User: The target is a DUF4258 domain-containing protein from Hymenobacter.

Target sequence: MVCVSLELIAHVLQRLFTRGISVADVEETIHQGSIIKRYDDDKPFPSVLLLHFVLERPLHPVVAQDPATGICVAVTVYEPDPLLWNADFTEKIRT

Starting nanobody, numbered sequentially along the chain: QVQLQESGGGLVQPGGSLRLSCIASGRTFSIASMGWFRQVPGKERTFVSGIRLRRGYEYYVNSVKGRFTISRDRAKNTVYLQMNSLKPEDTAVYYCAATRGYDEVDYWGQGTQVTVSS

Folding the sequences together gives this model.
């Protein structure tokens, strides 16, 4: 995924701060990660769920992109729970 | 086991500057990051800025980017928030926060009032 720029909203920045995840780890995930789900109906812009491993830690950012400008907004970022996700962290386990 | 003490708040005109300081004392070896939250009466505390103490990674919310600068002095267990180009919207109680990095703020300061008014 290629972004002209990346904006992180305040709630995401707080979670990165309390979780010890750097903005650089999120940027690496966006540039090198795999799109594992698309949310084409998201507002104001379509978003995607990405997967990447940073130092063997799985990261799941949800990123919206303005298709006209290429500007990206990280809407949420988390480390997926291995109890809720399959071994590849690509699909949720049904409970 | 960790105490946080803020200083540097006050009353300032729009466009002015303040520098907040926060000194951590006690069992500080476990603190991974320190930062600042702010609270307007009747609302929740909101994150403003933070810094990873060892690596120096800085976090800024968009509303303060380019106006506020966070820094640290590791030898003194102190972080600073330089607040420039202050706006009335920056008026709040500013709280120092410290985290061990396990998805919560572990320690809070008592808060220092910042008032931006003409």
């Amino acid at each position: 995924m290629v972004c002209v720029s990346l904006e992180l909203i305040a709630h995401v920045l707080q979670r990165l701060f309390t979780r010890g995840i750097s903005v650089a780890d999120v940027e690496e995930t966006i540039h090198q990660g795999s799109i594992i789900k698309r949310y084409d109906d998201d507002k104001p812009f379509p978003s995607v769920l990405l997967l990447h491993f940073v130092l063997e830690r799985p990261l799941h950012p949800v990123v919206a992109q303005d298709p006209a400008t290429g500007i990206c907004v990280a809407v949420t970022v988390y480390e997926p729970d291995p109890l809720l996700w399959n071994a590849d962290f690509t699909e949720k386990i049904r409970t | 086991q960790v105490q946080l003490q803020e200083s540097g708040g006050g009353l300032v005109q729009p466009g002015g500057s303040l520098r907040l300081s926060c000194i951590a004392s006690g069992r500080t070896f476990s603190i991974a990051s320190m930062g600042w939250f702010r609270q307007v009466p009747g609302k929740e505390r909101t994150f403003v800025s933070g810094i990873r103490l060892r690596r120096g990674y800085e976090y800024y919310v968009n509303s303060v980017k380019g106006r506020f600068t966070i820094s640290r002095d590791r030898a003194k267990n102190t972080v600073y928030l330089q607040m420039n180009s202050l706006k009335p919207e920056d008026t709040a109680v500013y709280y120092c926060a410290a985290t061990r990095g396990y998805d919560e703020v572990d320690y809070w300061g008592q808060g220092t009032q910042v008032t931006v008014s003409s």

Reply: All structures and binding outcomes here are computed predictions, not measurements.

User: What does E104D do in the first round?

Reply: E104D is predicted to be harmless, and the starting design remains the template. Glutamate and the shorter aspartate both merely graze target T18 from CDR3, and a few contacts shift elsewhere with little net effect.

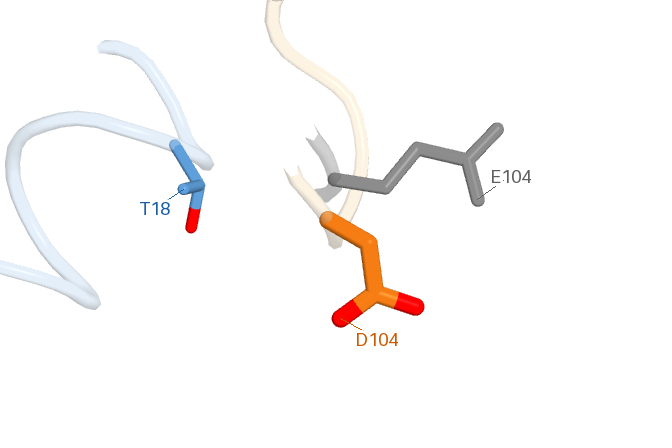
E104D beside target T18, with the old side chain gray, the new one orange and target residues blue. In every panel, a dashed line is a polar contact in that particular model; a bond that most other predictions lack is treated as absent in the text.

User: What about M34L+D103G?

Reply: The pair is predicted to improve binding and enters the template. Binder position 103 loses its salt bridges to target R15 and R19 and its packing on R19, but keeps a backbone hydrogen bond to T18, so the charge seems dispensable. In CDR1, L34 only brushes target F17, as methionine does. Binder Y59 gains packing on target I21, and binder T99 on T18. Neither replacement can be credited alone.

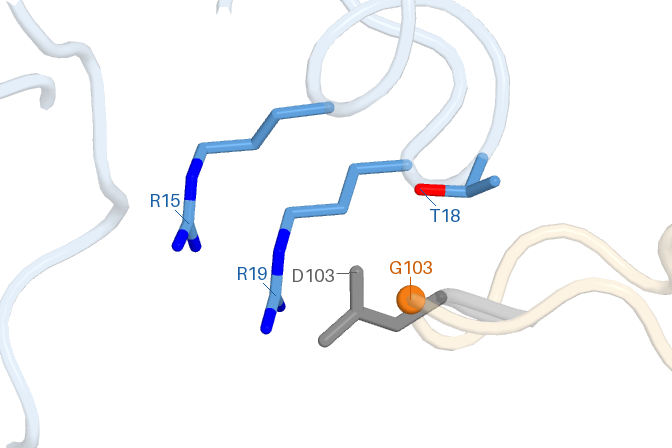
D103G with target R15, T18 and R19.

User: How does Y59L fare?

Reply: It comes out level in the prediction, so the template keeps tyrosine. In CDR2, leucine still lies against target L16 and F17 but loses the packing and backbone hydrogen bond with I21. Gains elsewhere may compensate: binder F37 reaches target F17, and binder Y57 hydrogen-bonds to the backbone of target G20 and I21.

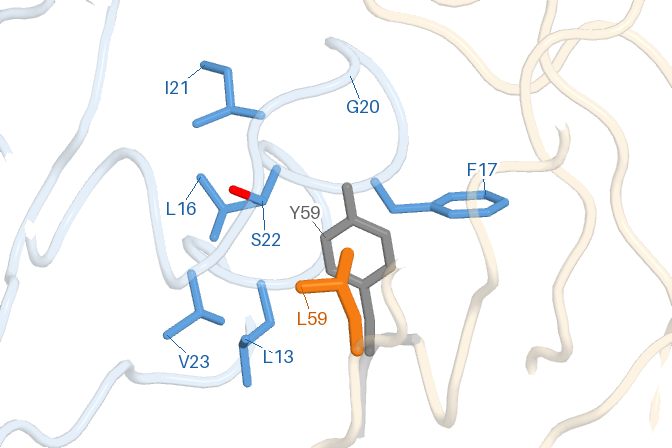
Y59L among target L16, F17, G20 and I21.

User: And A97Y?

Reply: A97Y is predicted to be very harmful and is dropped. This CDR3 alanine sits just within reach of target F17, and with tyrosine no reliable bound arrangement emerges. There is probably too little room for a ring.

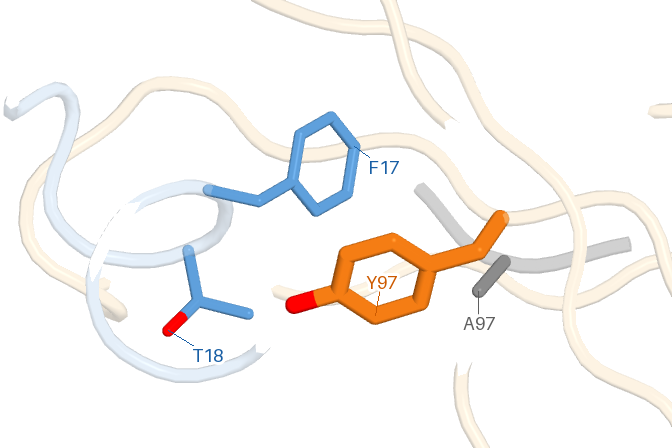
A97Y near target F17 and T18.

User: What happens with R52N+G101L?

Reply: This variant comes out ahead in the prediction and becomes the template. Where glycine hardly meets the target, L101 in CDR3 rests against T18, R19 and G20. In CDR2, N52 makes no lasting contact, giving up arginine's packing and hydrogen bond with target G20, and binder T99 lets go of target T18. Surface buried by leucine may outweigh these losses, though the two replacements are not tested separately.

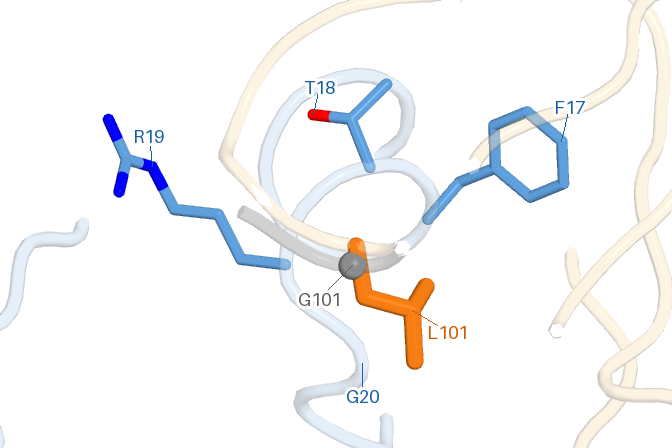
G101L with target T18, R19 and G20.

User: What comes of Y59T+V105A?

Reply: Together they are predicted to impair binding severely, and the template stands. The complex becomes too uncertain to read. Threonine may be too short to cover target L16, F17 and I21 as tyrosine does, but trimming V105, a CDR3 residue that skims target T18, could also contribute.

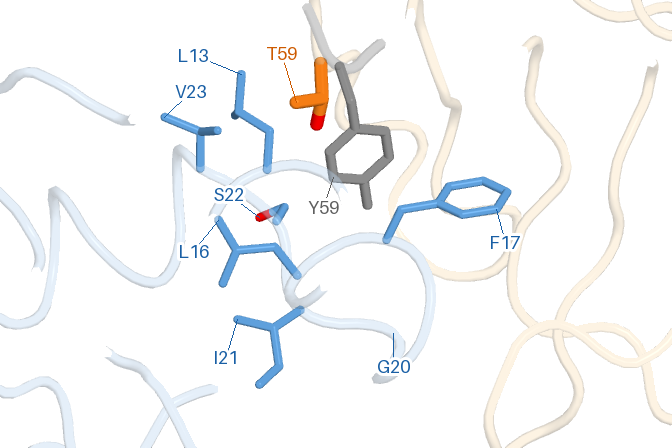
Y59T facing target L16, F17 and I21.

User: How about S33Y+Y57T?

Reply: The pair comes out far behind in the prediction and is discarded. In the template, S33 in CDR1 sits against target F17, and Y57 in CDR2 against target S22. The variant cannot be placed with confidence, so crowding at 33 and loss of the ring at 57 are both possible causes.

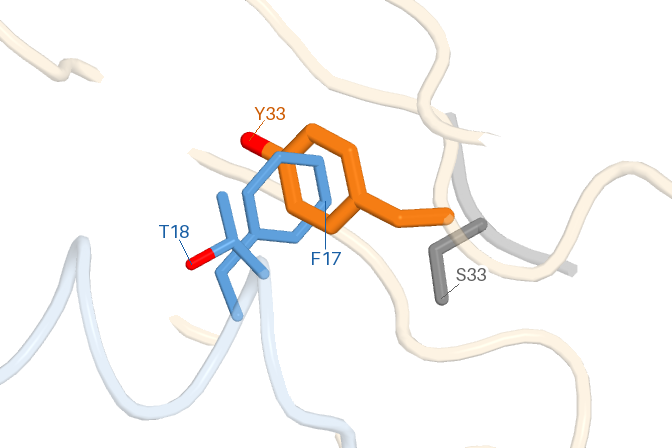
S33Y near target F17 and T18, with the variant laid onto the template's pose.

User: And G35V+Y59M?

Reply: These replacements are predicted to be very harmful, and neither is kept. No dependable complex is found. Valine adds a branched side chain where G35 in CDR1 just reaches target F17, while methionine lacks the hydroxyl for tyrosine's hydrogen bond to target I21. This round cannot separate their effects.

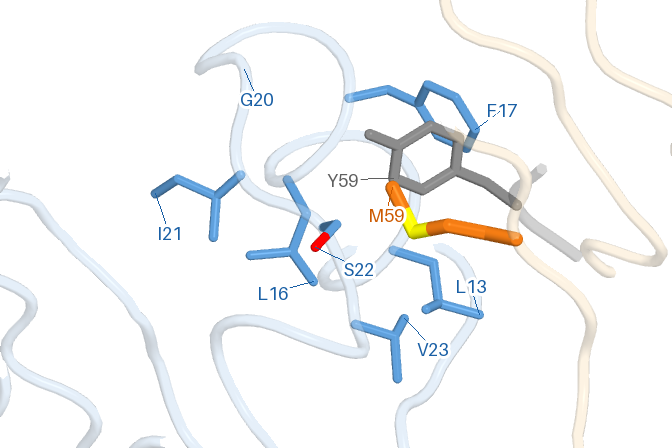
Y59M with target L16, F17 and I21.

User: What does Y59L do on the current template?

Reply: Here it is predicted to be helpful and is carried forward. Leucine again keeps target L16 and F17 while giving up I21, and binder F37 again gains F17. This time binder R55 also forms a salt bridge with target D25 and leans on target L55, which may explain the benefit. The same replacement is neutral before R52N+G101L, so its value depends on the surrounding sequence.

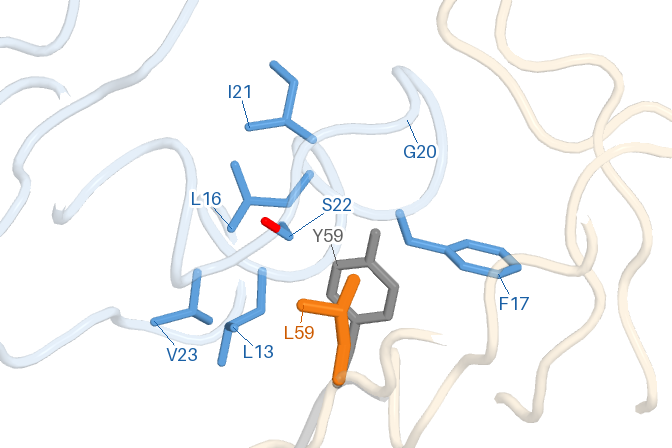
Y59L beside target L16, F17 and I21.

User: What about G50A+L59Y?

Reply: It comes out far behind in the prediction, leaving the template unchanged. G50 in CDR2 lightly touches target F17, and binder L59 covers L16 and F17, but the variant has no trustworthy placement. Since L59Y simply restores the previous template, suspicion falls on G50A: even a methyl group may be too much beside F17.

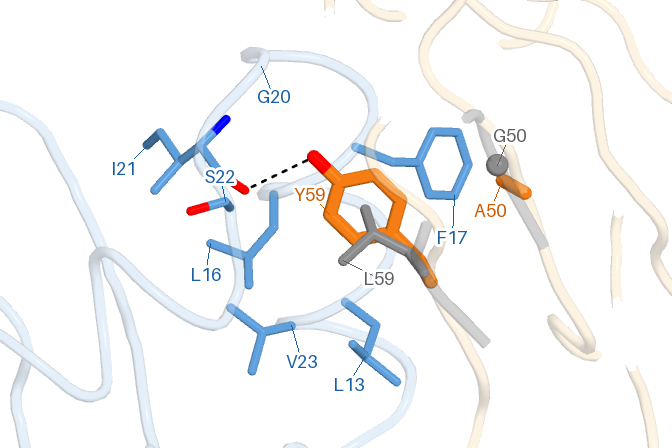
G50A+L59Y among target L13, L16, F17 and I21.

User: How does T99Y+L101F turn out?

Reply: The pair is predicted to impair binding greatly and is set aside. Binder position 99 trades target F17 for T18, and F101 loses leucine's hold on target R19 and G20 without finding another. A new hydrogen bond from binder R55 to the target G20 backbone does not make up for this. One or both rings seem to fit poorly in this part of CDR3.

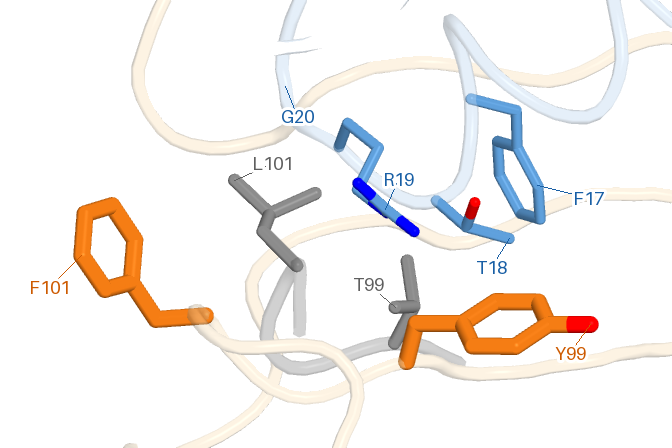
T99Y+L101F with target F17, T18, R19 and G20.

User: And G50L?

Reply: G50L is predicted to be very harmful, so glycine stays. Its glancing contact with target F17 gives way to a complex with no well-defined geometry. As the alanine variant also suggests, F17 seems to need the space that glycine leaves open.

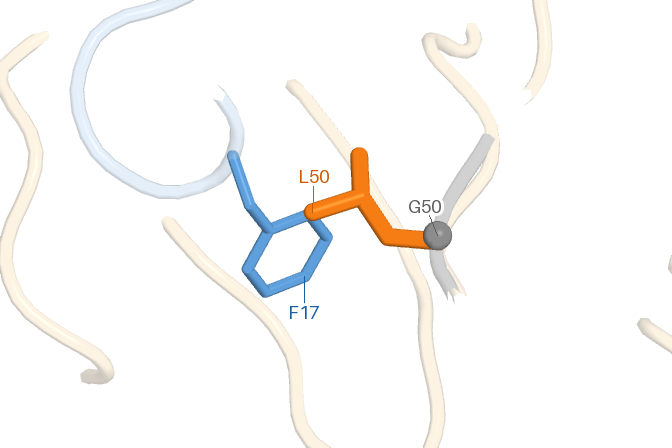
G50L beside target F17, with the variant laid onto the template's pose.

User: What is the effect of Y57K?

Reply: Lysine comes out far behind in the prediction and is not adopted. The template's Y57 lies along target G20, I21 and S22 and hydrogen-bonds to the backbone of G20 and I21. K57 only grazes S22, and binder R55 loses its packing on target L55. A flexible, charged chain apparently cannot supply the flat face and hydroxyl that suit this target loop.

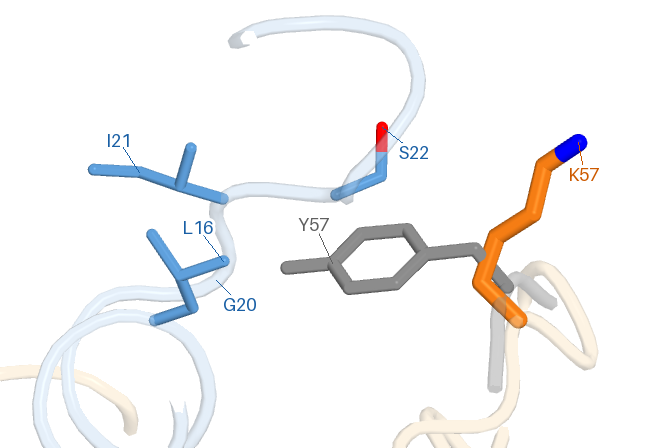
Y57K with target G20, I21 and S22.

User: How does L34Y+Y57L do?

Reply: It is predicted to impair binding sharply, and the template is retained. No credible bound structure emerges. Leucine cannot make the side-chain hydrogen bonds of Y57 to target G20 and I21, but a bulky tyrosine at binder position 34, on the fringe of target F17, might also disturb the fit.

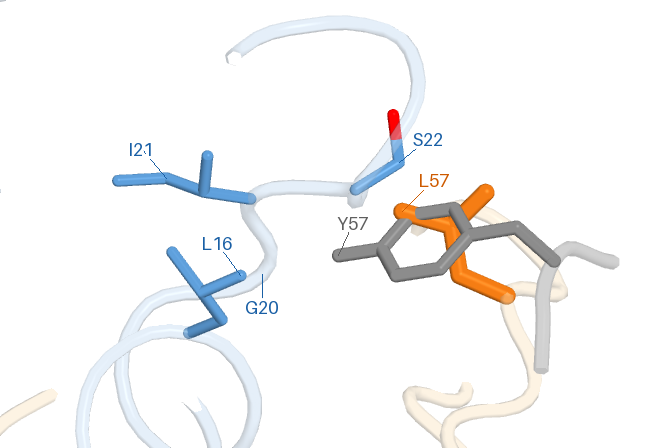
Y57L near target G20, I21 and S22.

User: What about G35M?

Reply: This replacement is predicted to be very harmful and is rejected. Glycine scarcely touches target F17, yet with methionine the nanobody has no clear position on the target. Crowding is the likely cause, which would also fit the variant containing G35V.

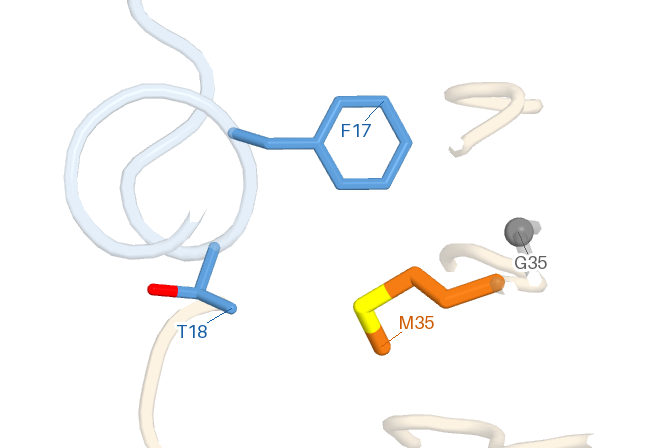
G35M beside target F17 and T18.

User: And Y102W?

Reply: Y102W is predicted to be harmless, with no gain to carry forward. Either residue at this CDR3 position hydrogen-bonds to target T18, backbone to backbone, which probably explains why the choice of ring matters little.

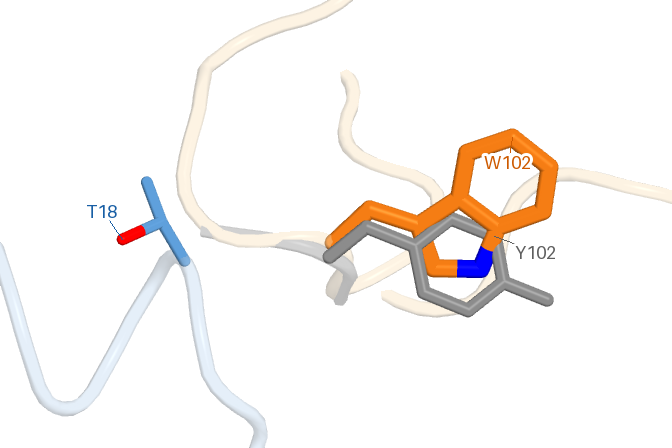
Y102W with target T18.

User: What does Y102N+G103Q do?

Reply: It comes out about even in the prediction, so the template stays. N102 loses the backbone hydrogen bond to target T18. Q103 keeps its own and adds a hydrogen bond and packing with target R19. The loss and gains may offset each other.

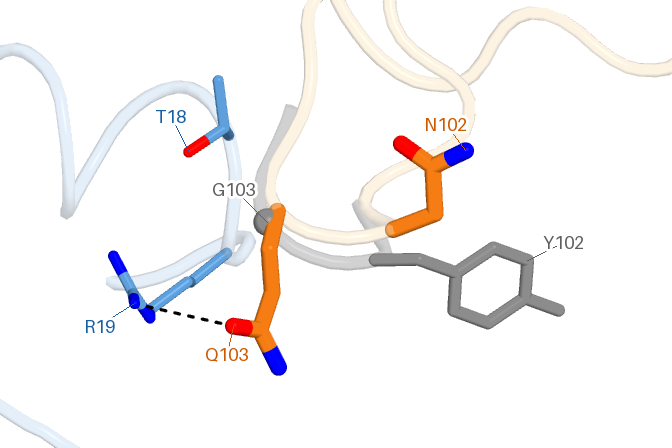
Y102N+G103Q with target T18 and R19.

User: Which design is best overall?

Reply: The template carrying M34L+R52N+Y59L+G101L+D103G comes out far ahead of the start in the prediction, with a confidently modelled interface.

Final sequence: QVQLQESGGGLVQPGGSLRLSCIASGRTFSIASLGWFRQVPGKERTFVSGINLRRGYELYVNSVKGRFTISRDRAKNTVYLQMNSLKPEDTAVYYCAATRLYGEVDYWGQGTQVTVSS

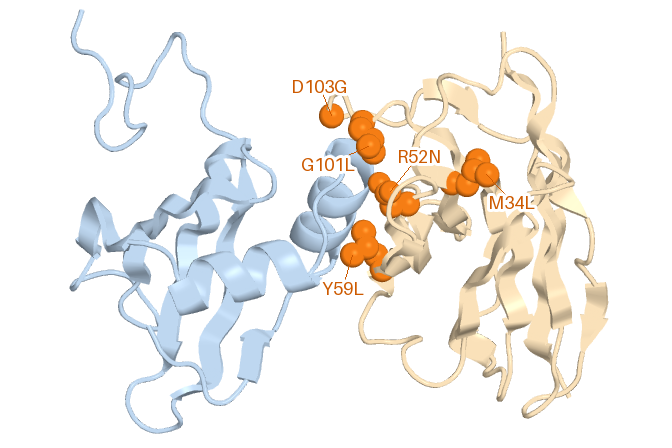
The whole final complex, with the target pale blue, the binder pale orange and side chains that differ from the start as orange spheres.

User: What does this target want from a binder?

Reply: The predictions favor a snug, largely hydrophobic surface around target F17, formed by binder S33, F37, F47, L59 and T99. Framework residues F37, F47 and V61 also cover A10, L13 and Q14 on the same target helix, though they are never varied.

Along the adjoining target residues, the predictions favor tyrosine at binder position 57 for G20 to S22 and, as part of a paired replacement, leucine at 101 for R19 and G20. In that setting, leucine is preferred at 59, with binder R55 reaching target D25. Binder positions 102 and 103 hold target T18 through their backbones and tolerate different side chains, with no need for an acid at 103.

Above all, the predictions argue against adding bulk near target F17: glycine is favored at binder positions 35 and 50, and alanine at 97. They also disfavor lysine at 57 and aromatic rings at 99 and 101 together.